# Designing a nanobody against a DUF982 protein

The target is a DUF982 domain-containing protein from the Rhizobium/Agrobacterium group.

Target sequence: MARTHWQQPVTIGRDVIAGPHEAIRFMDRHWPPIKGMCFARAHLSCLAALDGRETAEDARLRFEAAVSEAKLH

Starting nanobody, numbered sequentially rather than by an antibody scheme: DVQLVESGGGLVQAGGSLRLSCAASGFTSSSYSSYWGRQAPGKGREWVSGIDPDSSDTAYASSVKGRFTISRDNAKNTLYLQMNNLKPEDTALYYCARDRQLGGRLPFYWGQGTQVTVSS

Folding the sequences together gives this model.
Amino acid sequence: MARTHWQQPVTIGRDVIAGPHEAIRFMDRHWPPIKGMCFARAHLSCLAALDGRETAEDARLRFEAAVSEAKLH
Amino acid sequence: DVQLVESGGGLVQAGGSLRLSCAASGFTSSSYSSYWGRQAPGKGREWVSGIDPDSSDTAYASSVKGRFTISRDNAKNTLYLQMNNLKPEDTALYYCARDRQLGGRLPFYWGQGTQVTVSS
């Protein structure tokens, strides 16, 4: 599976999330217990990007929306 | 006009089952990812399940995995949620949502919701 990263990583507090794989790990381990709809969209998009079905940039934008929805820093 | 209309909610005893439907109209292109969410009184909105347009990926919140099944019928433009082994904590307004387009962060299309109440 090809490595995928974002040219513009997403920063959450001290964590720097550099791609869809790291985003999925962060979502699985560090997200608030109640997940919103932007979380669900971002999770599916990150999986799709790792599988080559969506672009990495589309997944990044959706991940940023999920971060905003969850009010993470 | 784009509309999402949920149905199939109601009152059910714990351990029971319900099947929710979400009828979509006004969409002119291939389906995008679709989702079920829920909101209990005094709580934030919670994602329940999601499905991609060709049904190749499905996902579930951990609280419902193994009990709920999302499916879709593209010929009828309808999304389903089969809910089994219902618990009082599943009580919520259940709503469907759908992407507006590929990519980006455009707002979802939303339904109005259907109430599910699970008595102990």
């Amino acid at each position: 599976m090809a490595r995928t990263h974002w040219q513009q990583p997403v920063t959450i507090g001290r964590d720097v999330i550099a791609g869809p794989h790291e985003a999925i790990r962060f979502m699985d381990r560090h997200w608030p217990p109640i997940k919103g709809m932007c979380f669900a969209r971002a999770h599916l998009s990150c999986l799709a990007a790792l599988d080559g079905r969506e672009t990495a940039e589309d997944a990044r934008l959706r991940f940023e929306a999920a971060v905003s929805e969850a009010k993470l820093h | 006009d784009v509309q999402l209309v949920e149905s199939g909610g109601g009152l059910v005893q714990a351990g029971g089952s319900l099947r929710l439907s979400c009828a979509a109209s006004g969409f002119t292109s291939s389906s995008y990812s679709s989702y079920w969410g829920r909101q209990a009184p005094g709580k934030g909105r919670e994602w329940v399940s999601g499905i991609d347009p060709d049904s190749s990926d499905t996902a579930y919140a951990s609280s419902v995995k193994g009990r709920f099944t999302i499916s879709r019928d593209n010929a009828k433009n309808t999304l389903y949620l089969q809910m089994n082994n219902l618990k009082p904590e599943d009580t919520a307004l259940y709503y469907c949502a759908r992407d507006r387009q590929l990519g980006g962060r455009l707002p979802f299309y939303w339904g109005q919701g259907t109430q599910v109440t699970v008595s102990s």

All structures and effects on binding described here are computed predictions, not measurements.

## Round 1: L106Y and F108D

What do L106Y and F108D, both in CDR3, do to the starting nanobody?

They are expected to reduce affinity and are dropped. Originally, binder Phe108 rests against target Met37, Cys38 and Arg41, while the Leu106 backbone hydrogen-bonds to that arginine. The variant cannot be placed reliably. Losing the aromatic ring may be responsible, but the two substitutions cannot be separated.

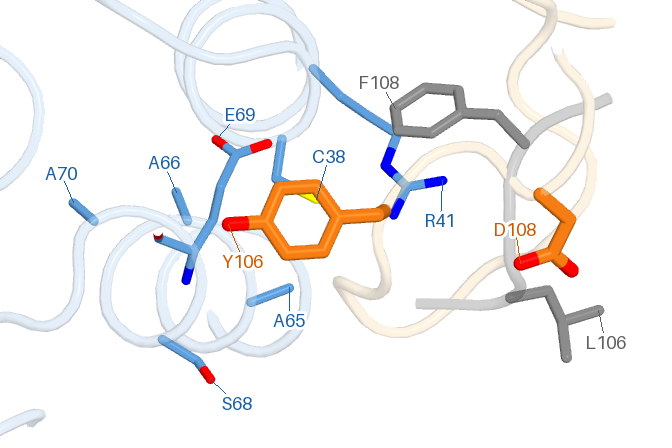
L106Y and F108D on the earlier pose, with old side chains gray, new ones orange and target residues, including Cys38 and Arg41, blue. Only one of the repeated predictions is pictured each time, with dashes for its possible hydrogen bonds; the text goes by what most predictions agree on, which may be fewer bonds.

## Round 2: G104D and L106E

How does CDR3 respond to two acidic substitutions, G104D and L106E?

Predicted binding is essentially unchanged, so the starting nanobody remains the working design. Binder positions 104 and 106 lose their backbone hydrogen bonds to target Arg62 and Arg41. Binder Asp99 loses its salt bridges to both arginines, and Gln101 its bond to Arg62. Binder Leu102 gains contact with target Asp58, which hardly explains why so much loss is tolerated.

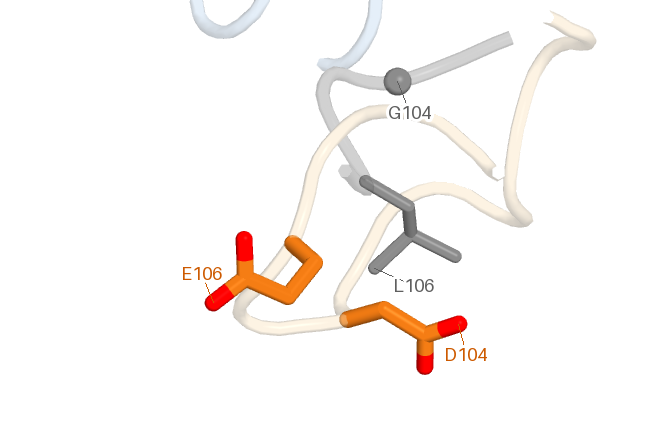
G104D and L106E, with the old binder laid onto the new pose and no target residue near enough to show.

## Round 3: D99E, G104K and F108V

What follows from combining D99E, G104K and F108V in CDR3?

The variant comes out behind in the prediction and is set aside. In the working design, binder Asp99 forms salt bridges with target Arg41 and Arg62, and the Gly104 backbone bonds to Arg62. The new contacts are uncertain. Lysine may be unwelcome near these arginines, and valine offers less packing surface than phenylalanine.

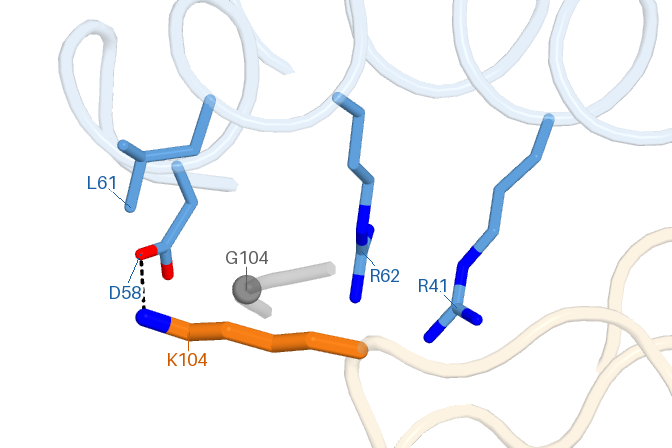
G104K beside target Arg41, Asp58, Leu61 and Arg62.

## Round 4: Y35L, G50A and F108L

What happens with one substitution in each CDR: Y35L, G50A and F108L?

This is a poorer predicted binder and is not kept. Before the change, binder Tyr35 lies against target Met37, Ala40, Arg41 and Leu44, while Gly50 only grazes Leu44. No dependable complex emerges afterward. Leucines may cover this target helix less well than the two aromatic rings, though alanine could also contribute.

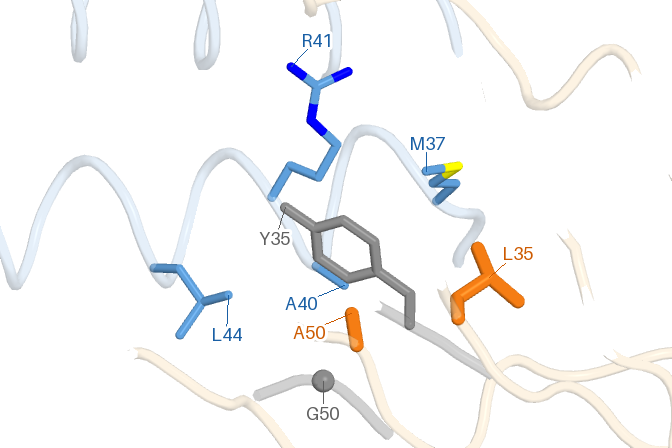
Y35L and G50A with target Met37, Ala40, Arg41 and Leu44.

## Round 5: D99Y and F108M

How does the CDR3 pair D99Y and F108M fare?

The modelled interface deteriorates, and the working design stands. Tyrosine removes the charge that paired with target Arg41 and Arg62, while methionine replaces a flat ring with a flexible chain. Either could matter, but the variant's position is too uncertain to tell.

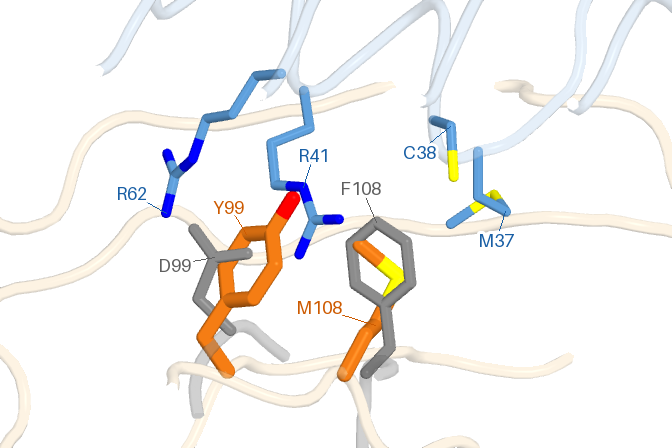
D99Y and F108M on the earlier pose, near target Met37, Cys38, Arg41 and Arg62.

## Round 6: P107R

What is the effect of P107R alone in CDR3?

It is expected to give a weaker binder and is discarded. Binder Pro107 has no consistent target contact, and the variant has no reliable placement, so contacts do not explain this. Proline may shape the loop beside Phe108, or arginine may suit this arginine-rich target surface poorly.

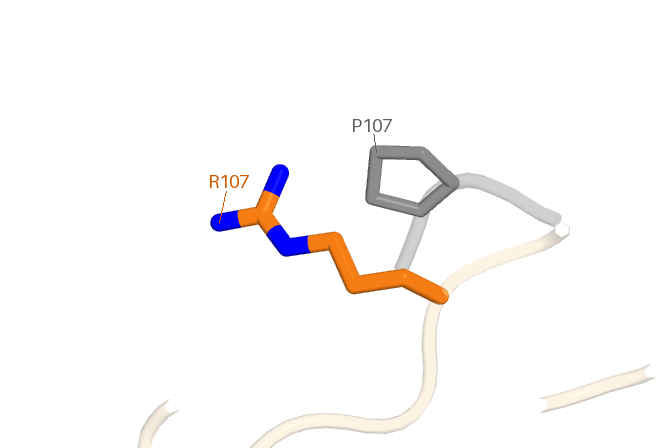
P107R on the earlier pose, with no target residue within drawing range.

## Round 7: D52N, P53L and Q101R

What comes of D52N and P53L in CDR2 together with Q101R in CDR3?

The combination is expected to enhance affinity and becomes the working design. Binder residue 52 trades a salt bridge with target Arg53 for packing against Leu44, and binder residue 53 has no lasting contact before or after. Binder positions 101 and 103 lose their backbone bonds to target Arg62, which Arg101 only brushes. These contacts do not explain the gain, and no single substitution can be credited.

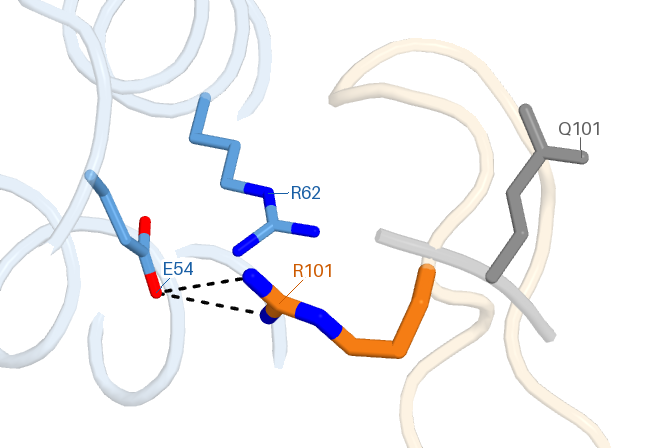
Q101R near target Glu54 and Arg62.

## Round 8: D99S and F108L

How does this working design take D99S and F108L in CDR3?

It becomes a far poorer predicted binder, so neither is retained. Serine cannot reproduce the salt bridges from binder Asp99 to target Arg41 and Arg62, and leucine lacks the ring that met target Met37 and Cys38. Both are plausible costs, although there is no trustworthy structure of the variant to inspect.

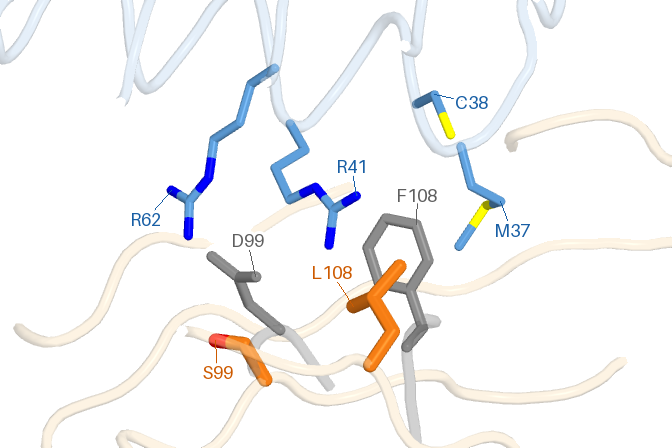
F108L and D99S on the earlier pose, with target Met37, Cys38, Arg41 and Arg62.

## Round 9: N52D, R101Q and P107R

What if the reversions N52D in CDR2 and R101Q in CDR3 accompany P107R?

The variant comes out far behind in the prediction and is dropped. Binder Asn52 lies against target Leu44 in the working design, and Arg101 skims target Arg62, but their replacements cannot be located with confidence. P107R is a suspect given round 6, though the reversions may add to the loss.

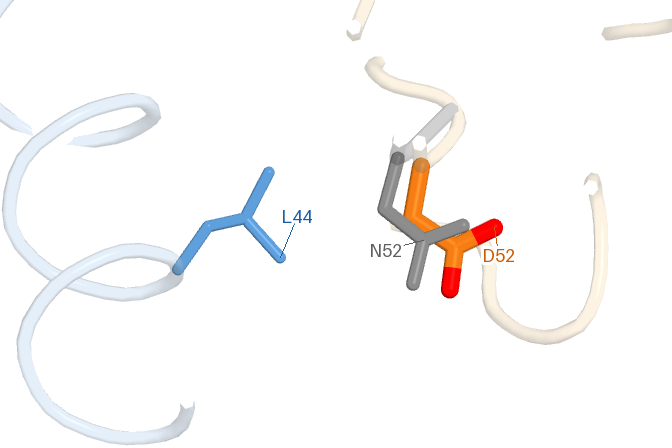
N52D on the earlier pose, beside target Leu44.

## Round 10: N52D and S55T

What does N52D do when paired with its CDR2 neighbor S55T?

The modelled interface improves, and both are carried forward. Binder Asp52 keeps the packing against target Leu44, while Thr55 lightly touches target Arg53, where serine had no regular contact. A negative charge near that arginine may help, as may threonine's extra methyl group, but neither is tested alone.

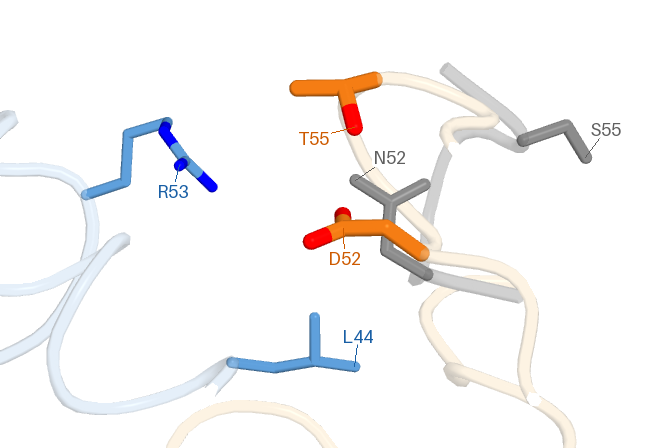
N52D and S55T with target Leu44 and Arg53.

## Round 11: S33A, R100T and L106I

Where do S33A in CDR1 and R100T and L106I in CDR3 lead?

They are expected to reduce affinity and are not adopted. Binder residue 33 still grazes target Leu44, and residue 106 keeps its backbone bond to target Arg41. The clearest difference is that Thr100 lacks the backbone bond Arg100 made to target Arg62, a possible but unisolated cause.

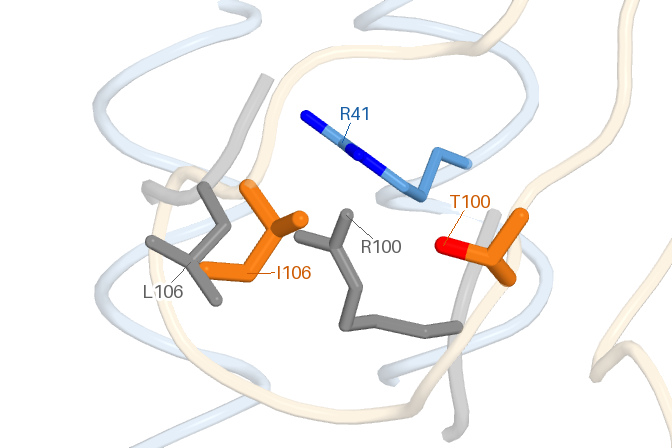
L106I and R100T with target Arg41.

## Round 12: D99K, R100Y and L106E

How do D99K, R100Y and L106E in CDR3 affect the prediction?

The modelled interface deteriorates sharply, leaving the working design in place. The original residues all engage target Arg41 or Arg62, through salt bridges at 99 and backbone bonds at 100 and 106. The variant finds no convincing arrangement. Lysine would put a positive charge beside both arginines, so repulsion may contribute.

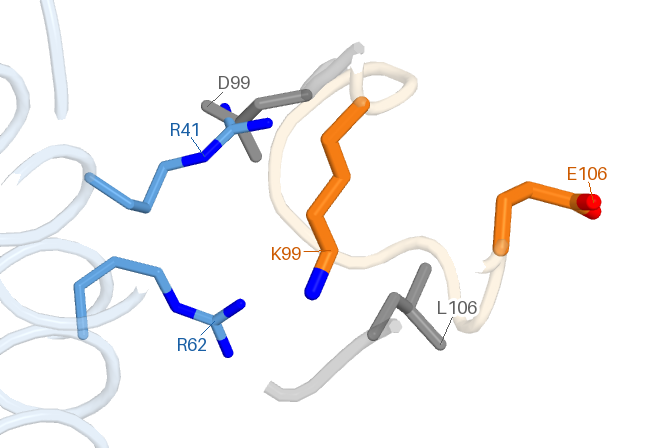
D99K and L106E near target Arg41 and Arg62.

## Round 13: L102N

What does the single CDR3 substitution L102N bring?

It is expected to make a stronger binder and joins the working design. Binder Leu102 leaned on target Glu54, whereas Asn102 hydrogen-bonds to the backbone of target Thr55. The backbones of binder Gly103 and Gly104 now bond to target Asp58, with Gly104 releasing Arg62. A small amide seems to suit this polar loop better than leucine, even though binder Arg105 now approaches the like-charged target Arg60.

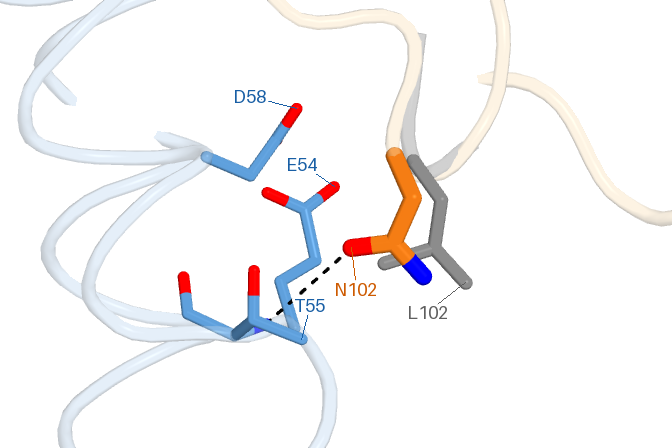
L102N with target Glu54, Thr55 and Asp58.

## Round 14: N102H, G104D and R105M

What results from N102H, G104D and R105M in the same stretch of CDR3?

The variant is a poorer predicted binder and is set aside. His102 and Asp104 make only glancing contacts, and the hydrogen bonds to target Thr55 and Asp58 disappear. Binder residue 105 gives up target Leu61 and a salt bridge with Glu64 to lie against Arg62. Gains elsewhere, including a salt bridge from binder Asp99 to target Arg41, apparently do not compensate.

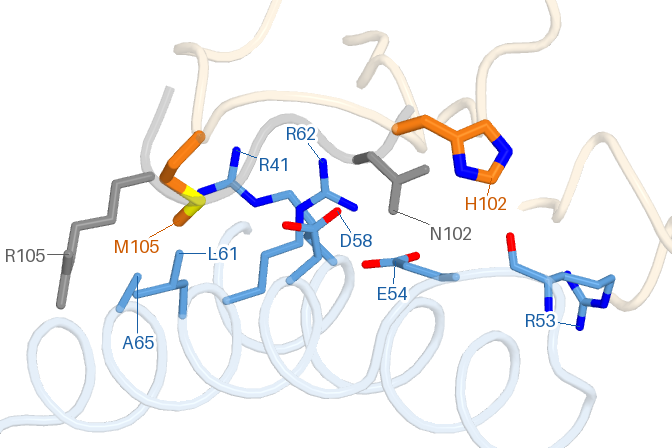
R105M and N102H among target residues including Glu54, Asp58, Leu61 and Arg62.

## Round 15: D99E and G104Q

How does CDR3 handle D99E and G104Q?

The pair is expected to reduce affinity greatly and is discarded. Beforehand, binder Asp99 pairs with target Arg62, and Gly104 bonds to target Asp58. Afterward, the binding geometry is unresolved. Glutamate preserves the charge, so its extra length, the loss of glycine's flexibility, or both may be responsible.

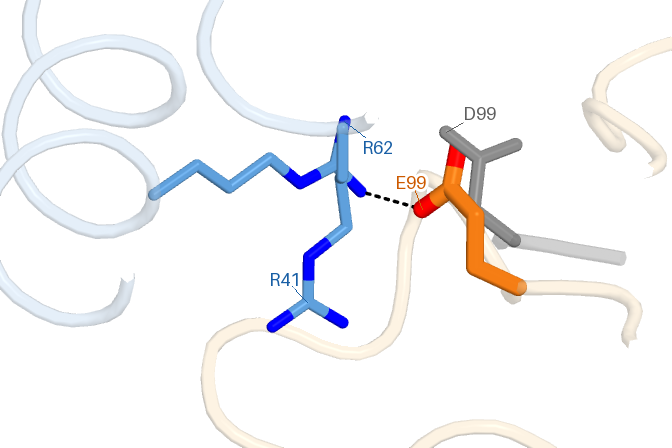
D99E beside target Arg41 and Arg62.

## Round 16: F108E

What happens when F108E, late in CDR3, is made on its own?

The design comes out far behind in the prediction, so Phe108 stays. Glutamate loses the ring's packing against target Met37, Cys38 and Arg41. Other CDR3 residues gain bonds to Arg41, but binder Gly103 lets go of target Asp58, and Arg105 of target Leu61. This isolates position 108 and suggests that its partly nonpolar patch suits a ring much better than a carboxylate.

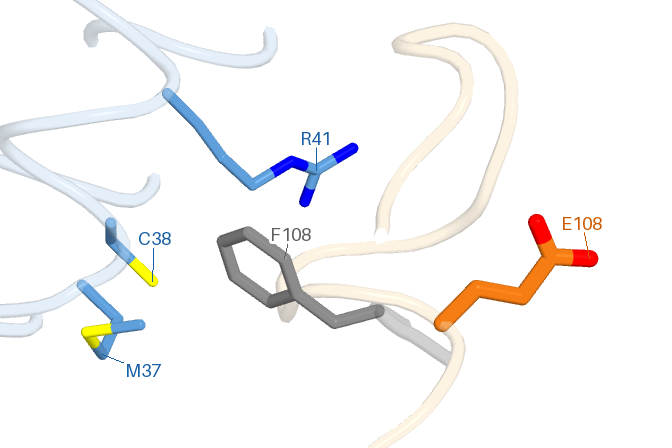
F108E with target Met37, Cys38 and Arg41.

## Round 17: N102R and G104D

What do N102R and G104D do together in CDR3?

They are expected to give a weaker binder and are not kept. Binder Arg102 exchanges the bond to target Thr55 for contact with Glu54, close to the positive Arg53. The backbone at binder 104 switches from target Asp58 to Arg62, and binder Tyr95, Arg100 and Gly103 each lose a contact. Charge repulsion and disrupted hydrogen bonding may both count.

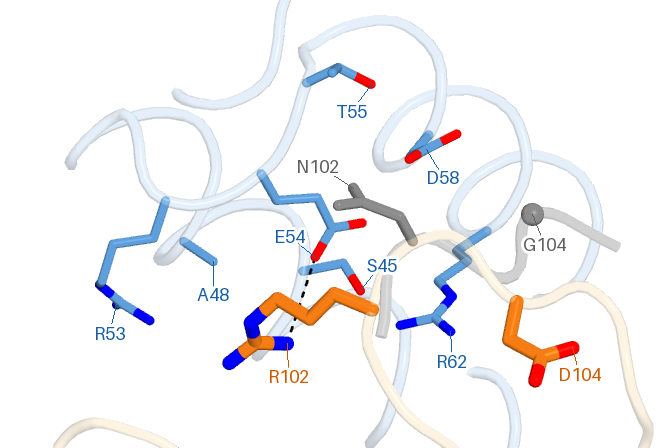
N102R and G104D among target residues including Arg53, Glu54, Thr55, Asp58 and Arg62.

## Round 18: R101K, G104E and L106Y

How does the CDR3 combination R101K, G104E and L106Y turn out?

The modelled interface deteriorates greatly, and the working design is unchanged. Binder Lys101 loses arginine's faint contacts, and Tyr106 loses the backbone bond to target Arg41. Binder Glu104 bonds to target Arg62 through its backbone but sits near the negative Asp58. That repulsion could help explain why binder Asn102 and Gly103 also lose their hydrogen bonds.

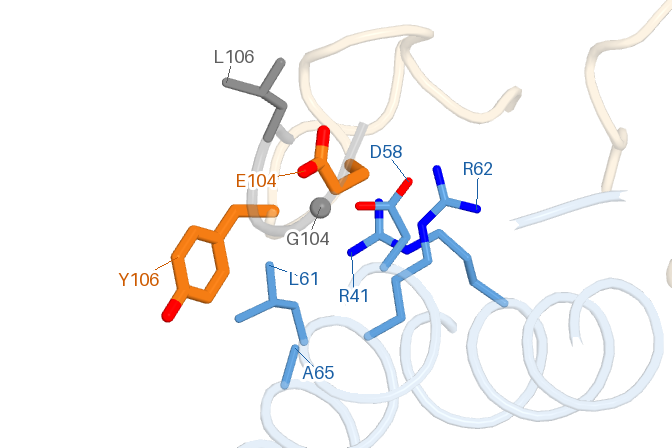
G104E and L106Y with target Arg41, Asp58, Leu61, Arg62 and Ala65.

## The final design

The best design comes from round 13 and carries P53L, S55T, Q101R and L102N. It is a far better predicted binder than the start, with moderate confidence in its modelled interface.

Final sequence: DVQLVESGGGLVQAGGSLRLSCAASGFTSSSYSSYWGRQAPGKGREWVSGIDLDTSDTAYASSVKGRFTISRDNAKNTLYLQMNNLKPEDTALYYCARDRRNGGRLPFYWGQGTQVTVSS

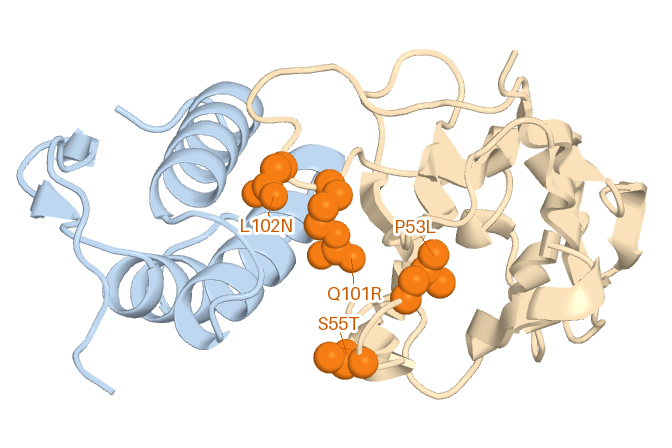
The final complex, with the target pale blue, the binder pale orange and side chains that differ from the start as orange spheres.

## What this target wants from a binder

The predictions favor aromatic packing around target Met37 and its helix, supplied by binder Tyr35, Trp47, Tyr95, Phe108 and Trp110. The evidence is strongest for Phe108: every variant replacing it falls behind, although only glutamate is tested alone.

They also favor aspartates facing target arginines, with binder Asp52 and Asp54 at Arg53, and Asp99 at Arg62. Every variant lacking Asp99 falls behind, but all carry other substitutions, and round 2 tolerates losing its salt bridges.

In CDR3, the favored arrangement has a small amide at 102 for target Thr55, glycines at 103 and 104 for target Asp58, and Arg105 for target Leu61 and Glu64. The predictions argue against an acid at 108, arginine in place of Pro107 and, more tentatively, larger residues at 104 once that position bonds to target Asp58.